The target was a putative ankyrin-like protein: MTDGLSNEVIAGTFDLARQGRLGPLGEMLDAGVPVDVRNPRGDTLLIIAAYAEQTDVVADLIARGADKDAVNANGQTAVSCAVFRRNEPLLRMLLAAGADQDAGAHTAREVADQFQLTEMRAVLDSY

The starting binder was a nanobody, numbered sequentially along its chain: QVQLQESGGGLVQAGGSLRLSCAASGNSISDKTLGWYRQAPGKEREFVAGINDKGLTSYADSVKGRFTISRDNAKNTVYLQMNSLKPEDTAVYYCAVIGFPPDSDDERIFYWGQGTQVTVSS

A model of the two together, with the target as the first chain:
């Protein structure tokens, strides 16, 4: 619920997640920005942080109960973003937390297979 | 928004080498993943090689050890060095920008070049 929040506050919160600004991001969430707030393209903070490879932000958002399976307007999830970025520690963190690797229109396996990301595929297959 | 132009294709004898270039215009490719694909007559387009913004590469099994993908972000260009060419490598080769950015109007983006013909004679 973003009731009472300005577009500028929401956009700024996404910038903090992208930049890995864990302290200021936590302050925004503590002040009432919903953990699953969506930008105009349907991203959550978790998706943006995963693509930006901000592992500490991803861990904090998971601990705050972020929806690990959220899908943006482009059909992407935090898991598929981690696969595309070829970030194994991040991918393992998301999968260990219970993220559904089959979520989204562009599944993590599809991304890994399309680009022959064999190391990413091996991680996905182990879960 | 990104426009791709391949060059460097041609006719070469088996065992020979070619270097393909893919010049991008419109936007920088420095934060993007680039790839080479190929399509032989009557076959589906297949992945050949990719390189991400961190310089990590991947290759189809059929070309590993023979082909090398590289990038020059200052020239906004991607290359495919093809060595030890075989008749089976004969195809139209396409450069692609592969987008997967969140917070974007584009869903998932393959921006394809026009292709360049590579013909390997035996």
């Amino acid at each position: 619920m973003t009731d009472g929040l300005s577009n500028e506050v929401i956009a700024g919160t996404f910038d903090l997640a992208r930049q890995g600004r864990l302290g200021p991001l936590g302050e925004m969430l503590d002040a009432g920005v919903p953990v699953d707030v969506r930008n105009p393209r349907g991203d959550t903070l978790l998706i943006i942080a995963a693509y930006a490879e901000q592992t500490d932000v991803v861990a904090d958002l998971i601990a705050r109960g972020a929806d690990k399976d959220a899908v943006n307007a482009n059909g992407q999830t935090a898991v598929s973003c981690a696969v595309f970025r070829r970030n194994e520690p991040l991918l393992r963190m998301l999968l260990a937390a219970g993220a559904d690797q089959d979520a989204g229109a562009h599944t993590a396996r599809e991304v890994a297979d399309q680009f022959q990301l064999t190391e990413m595929r091996a991680v996905l297959d182990s879960y | 928004q990104v426009q791709l132009q391949e060059s460097g294709g041609g006719l070469v004898q088996a065992g020979g080498s070619l270097r393909l270039s893919c010049a991008a215009s419109g936007n920088s490719i420095s934060d993007k993943t680039l790839g080479w694909y190929r399509q032989a007559p009557g076959k589906e387009r297949e992945f050949v090689a990719g390189i991400n913004d961190k310089g990590l590469t991947s290759y189809a099994d059929s070309v590993k050890g023979r082909f090398t993908i590289s990038r020059d972000n200052a020239k906004n260009t991607v290359y495919l060095q093809m060595n030890s060419l075989k008749p089976e490598d004969t195809a139209v080769y396409y450069c692609a920008v592969i987008g997967f950015p969140p917070d974007s109007d584009d869903e998932r983006i393959f921006y394809w070049g026009q292709g360049t013909q590579v013909t390997v004679s035996s």

Every structure and binding effect described here is a computational prediction, not a measurement.

## Mutant 1: P101->I

Predicted binding fell sharply after P101->I, an edit in the binder's CDR3 loop. The proline had rested against target Y51, and with isoleucine there, the nanobody could not be placed reliably. Proline restricts the backbone, so it may have been holding the loop in shape.

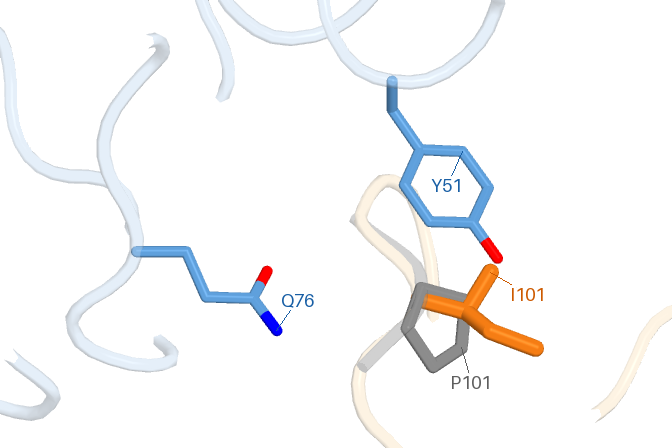
P101->I beside target Y51 and Q76, with the old side chain in gray, the new one in orange and target residues in blue. Only one of the repeated predictions is pictured each time, with dashes for its possible hydrogen bonds; only those that persist from model to model count as bonds in the text.

## Mutant 2: S104->D

The S104->D mutant was expected to lose much of its affinity. This CDR3 serine had made a backbone hydrogen bond to target N74, but the mutant gave no trustworthy complex. Adding an aspartate between binder D103 and D105 put three negative charges in a row, which may have disturbed the loop.

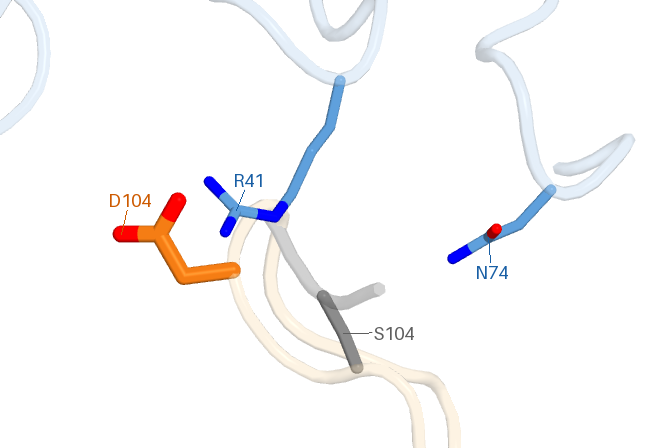
S104->D laid onto the template's pose, with target R41 and N74.

## Mutant 3: E107->D

The E107->D mutant showed poorer predicted binding. The CDR3 glutamate had only grazed target N74, and the shorter aspartate made no lasting contact. Binder D103 also lost its salt bridge to target R41, and binder F110 came off target F115, so the cost was probably indirect.

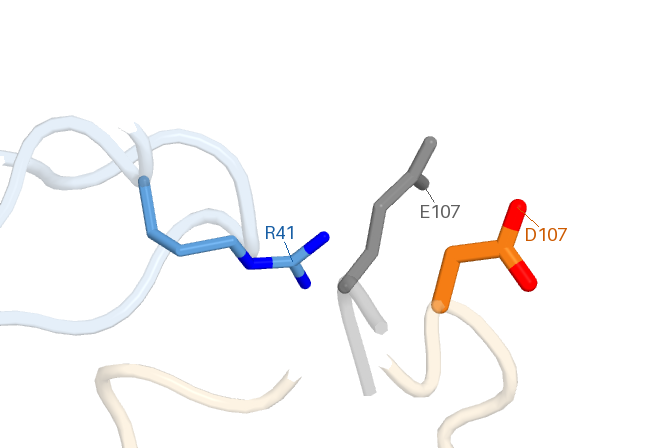
E107->D with target R41, the old binder laid onto the new pose.

## Mutant 4: F100->L

Modelled binding was greatly reduced after F100->L. This CDR3 phenylalanine had nestled among target Q76, S80, C81, F84, H106 and V111, with a backbone hydrogen bond to Q76. With leucine, no dependable arrangement emerged. Leucine is also hydrophobic, but it probably could not fill the space like a broad, flat ring.

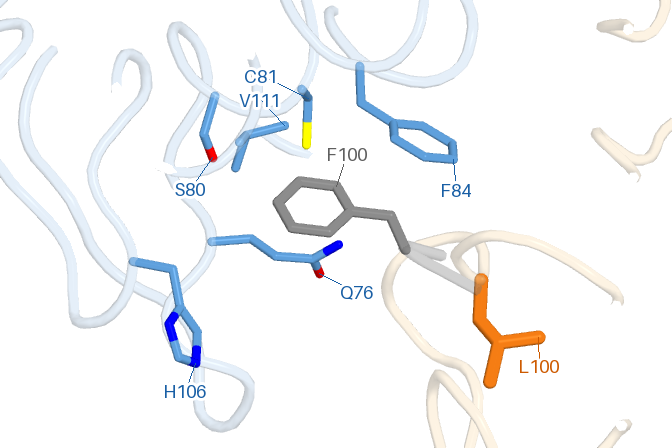
F100->L among target Q76, S80, C81, F84, H106 and V111.

## Mutant 5: I109->F

The I109->F mutant was predicted to gain affinity, and it replaced the starting design as the template. Isoleucine at this CDR3 position had made no consistent contact, whereas phenylalanine lay against target H106. The larger ring plausibly supplied both the reach and an aromatic partner for the histidine. Elsewhere, binder L56 gained a backbone hydrogen bond to target R86, and binder F110 lost its contact with target Q114.

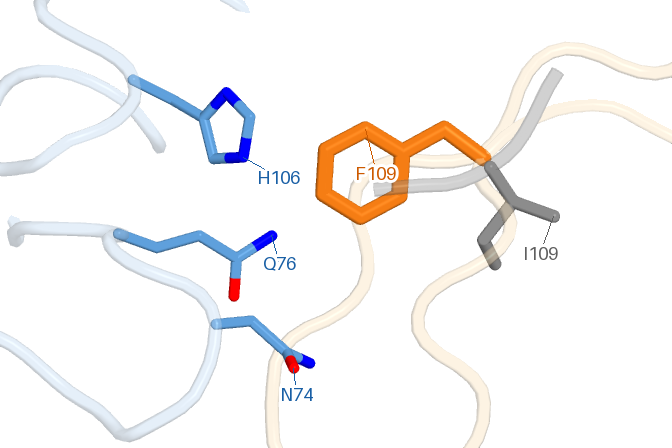
I109->F with target N74, Q76 and H106.

## Mutant 6: E107->D

On the template carrying F109, E107->D showed essentially unchanged predicted binding and was not kept. The glutamate had brushed target N74, and the aspartate brushed both N74 and H106. Binder D103 traded a hydrogen bond to target N39 for a backbone one to target R41. The earlier penalty for this edit apparently depended on the surrounding loop.

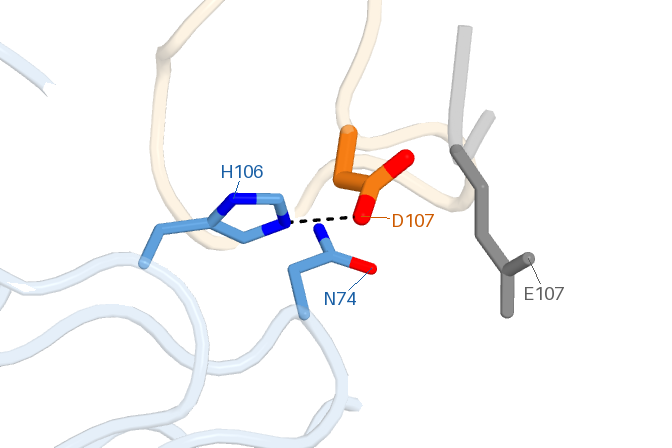
E107->D with target N74 and H106.

## Mutant 7: F100->H

Computed binding dropped steeply after F100->H. Histidine kept the backbone hydrogen bond to target Q76 but none of the phenylalanine's packing. Contacts in CDR2 changed too, with binder L56 letting go of target R86. A ring alone seemed insufficient here, probably because histidine is smaller and more polar than this patch favors.

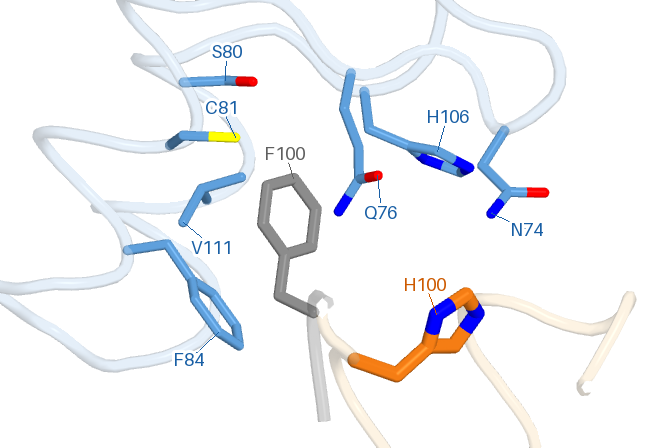
F100->H among target N74, Q76, S80, C81, F84, H106 and V111.

## Mutant 8: P102->V

The P102->V mutant was expected to bind more tightly, and it became the template, now carrying I109->F + P102->V. The CDR3 proline had touched target I47, I48, Y51 and C81, while valine kept only Y51.

Its neighbors rearranged, however. Binder P101 left target Y51 and made a backbone hydrogen bond to target N74, and binder S104 made one to target R41. Binder F100 picked up target Y51 while giving up H106 and its hydrogen bond to Q76. Valine's own contacts did not explain the gain, which may have come from letting the loop settle differently.

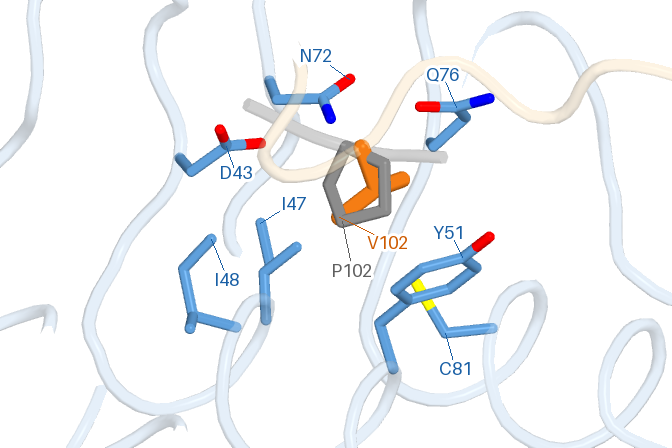
P102->V with target D43, I47, I48, Y51, N72, Q76 and C81.

## Mutant 9: S104->D

On the template carrying V102, S104->D showed far poorer predicted binding. The serine's backbone hydrogen bond to target R41 gave way to a glancing contact, with no salt bridge despite the opposite charges. In CDR2, binder D53 and K54 lost their bonds to target R85, and binder T57 lost its bond to target R86. A nearby arginine was evidently not enough to make an acid suitable here.

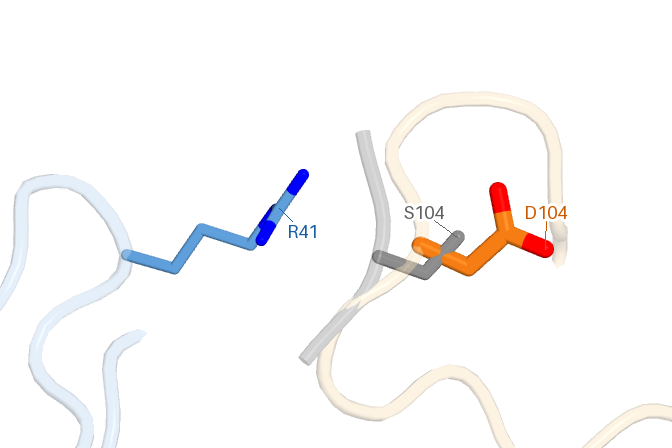
S104->D beside target R41.

## Mutant 10: P101->I

Predicted binding was much weaker after P101->I on this template. The proline's contact was now a backbone hydrogen bond to target N74, and isoleucine again left the nanobody's position uncertain. The same result in two settings suggested that proline mattered for loop shape more than for any one contact.

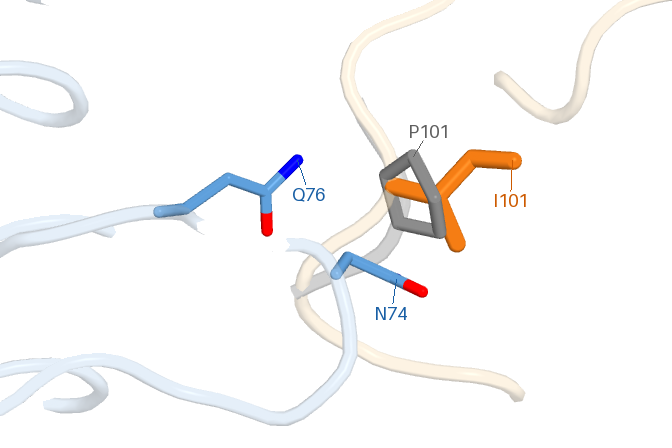
P101->I with target N74 and Q76.

## Mutant 11: V102->Y

The V102->Y mutant was predicted to lose a great deal of affinity. Valine had sat against target Y51, but tyrosine yielded no convincing bound structure. Since both proline and valine had been accommodated, the likeliest reading was that tyrosine was too bulky.

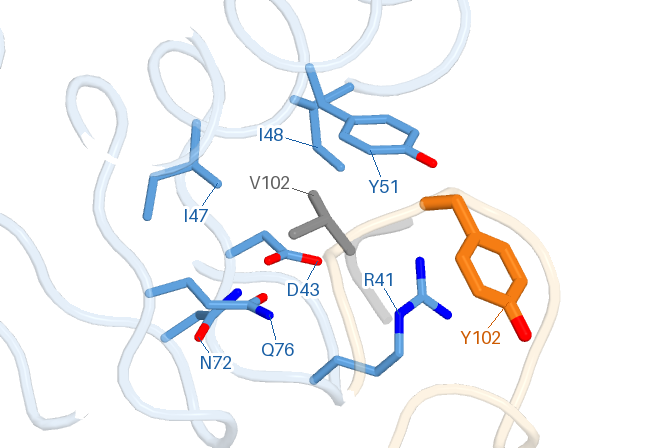
V102->Y with target R41, D43, I47, I48, Y51, N72 and Q76.

## Mutant 12: S104->Y

The S104->Y mutant showed much poorer modelled binding. Tyrosine leaned on target R41 in place of the serine's backbone hydrogen bond, and the nanobody shifted. Binder T33 moved from target F84 to F115, and the binder's framework residue F47 lost target F115 and Q116. Together with the aspartate results, this suggested that position 104 needed a small, neutral side chain.

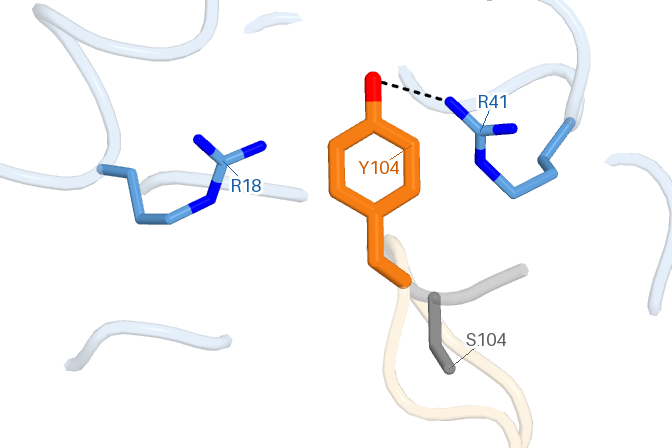
S104->Y with target R18 and R41.

## Mutant 13: D103->P

Computed binding was heavily reduced after D103->P. This CDR3 aspartate had formed a salt bridge with target R18, made a backbone hydrogen bond to target D43 and touched target I48. Proline instead lay against target I47 and Y51, and binder P101 lost its bond to target N74. Proline has neither a charge nor a backbone NH, and its packing apparently could not replace the polar links.

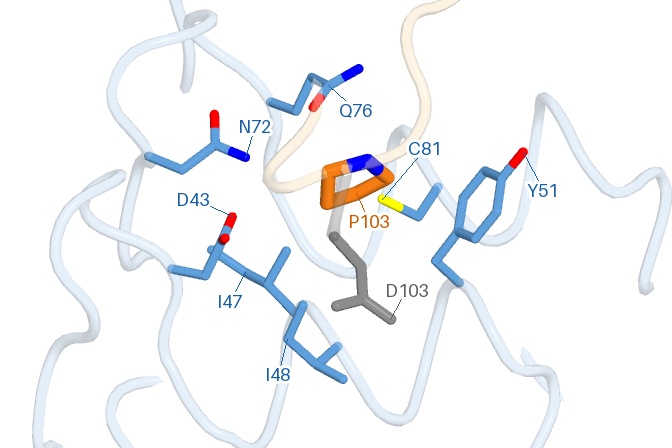
D103->P with target D43, I47, I48, Y51, N72, Q76 and C81.

## Mutant 14: F100->V

The F100->V mutant was expected to bind far more weakly. In this template the phenylalanine touched target Y51, Q76, S80, C81, F84 and V111, and with valine the complex could not be modelled with confidence. Valine was probably too short to span that surface, in keeping with the leucine and histidine results.

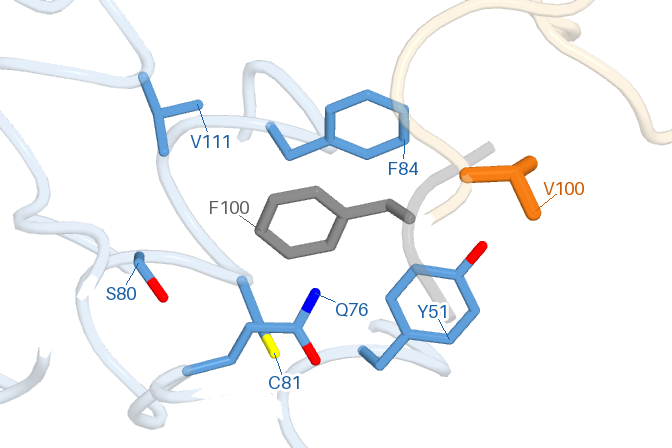
F100->V laid onto the template's pose, with target Y51, Q76, S80, C81, F84 and V111.

## Mutant 15: T57->Y

The T57->Y mutant, edited in CDR2, showed poorer predicted binding. Threonine and tyrosine both made a backbone hydrogen bond to target R86, and the ring added no new interaction. The contacts did not explain the loss.

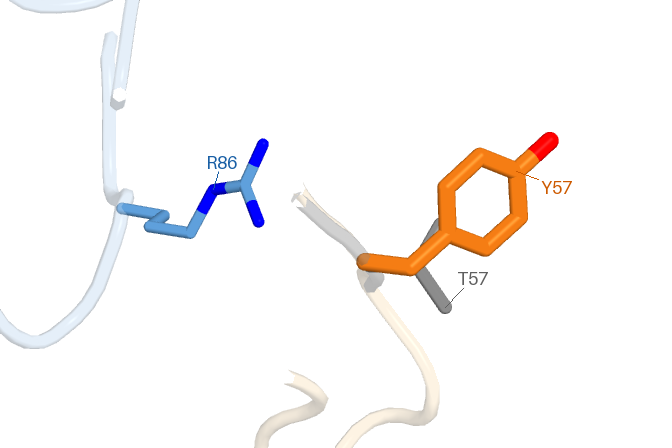
T57->Y beside target R86.

## The final design and the target's preferences

The best design was mutant 8, carrying I109->F + P102->V: QVQLQESGGGLVQAGGSLRLSCAASGNSISDKTLGWYRQAPGKEREFVAGINDKGLTSYADSVKGRFTISRDNAKNTVYLQMNSLKPEDTAVYYCAVIGFPVDSDDERFFYWGQGTQVTVSS

It was predicted to bind better than the starting nanobody, with moderate confidence in the modelled interface.

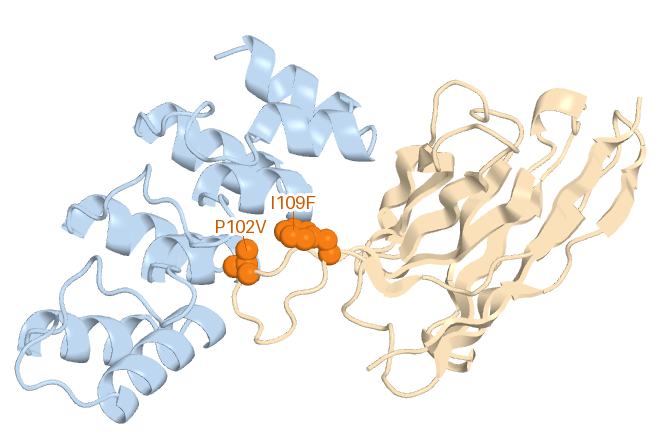
The final complex, with the target in pale blue, the binder in pale orange and the side chains from I109->F + P102->V as orange spheres.

The predictions favored an interface centered on the binder's CDR3. Position 100 called for a large hydrophobic ring against the target surface around C81, F84 and V111. Proline was preferred at 101, compact valine at 102 beside target Y51, and small, neutral serine at 104. Aspartates at 103 and 105 paired with target R18 and R41, respectively. Phenylalanine was favored over isoleucine at 109, although its contact with target H106 was not a steady feature of the final complex.

Other support came from binder positions that were never edited, so their preferences remained untested. T33, F47 and I98 between them covered target F84 and F115, while D53 and K54 formed salt bridges with target R85 and E53.

The predictions argued most strongly against a smaller or more polar residue at binder position 100, isoleucine at 101, tyrosine at 102 or 104, proline at 103 and an extra acid at 104. Tyrosine at 57 was also disfavored, and aspartate at 107 was neutral at best.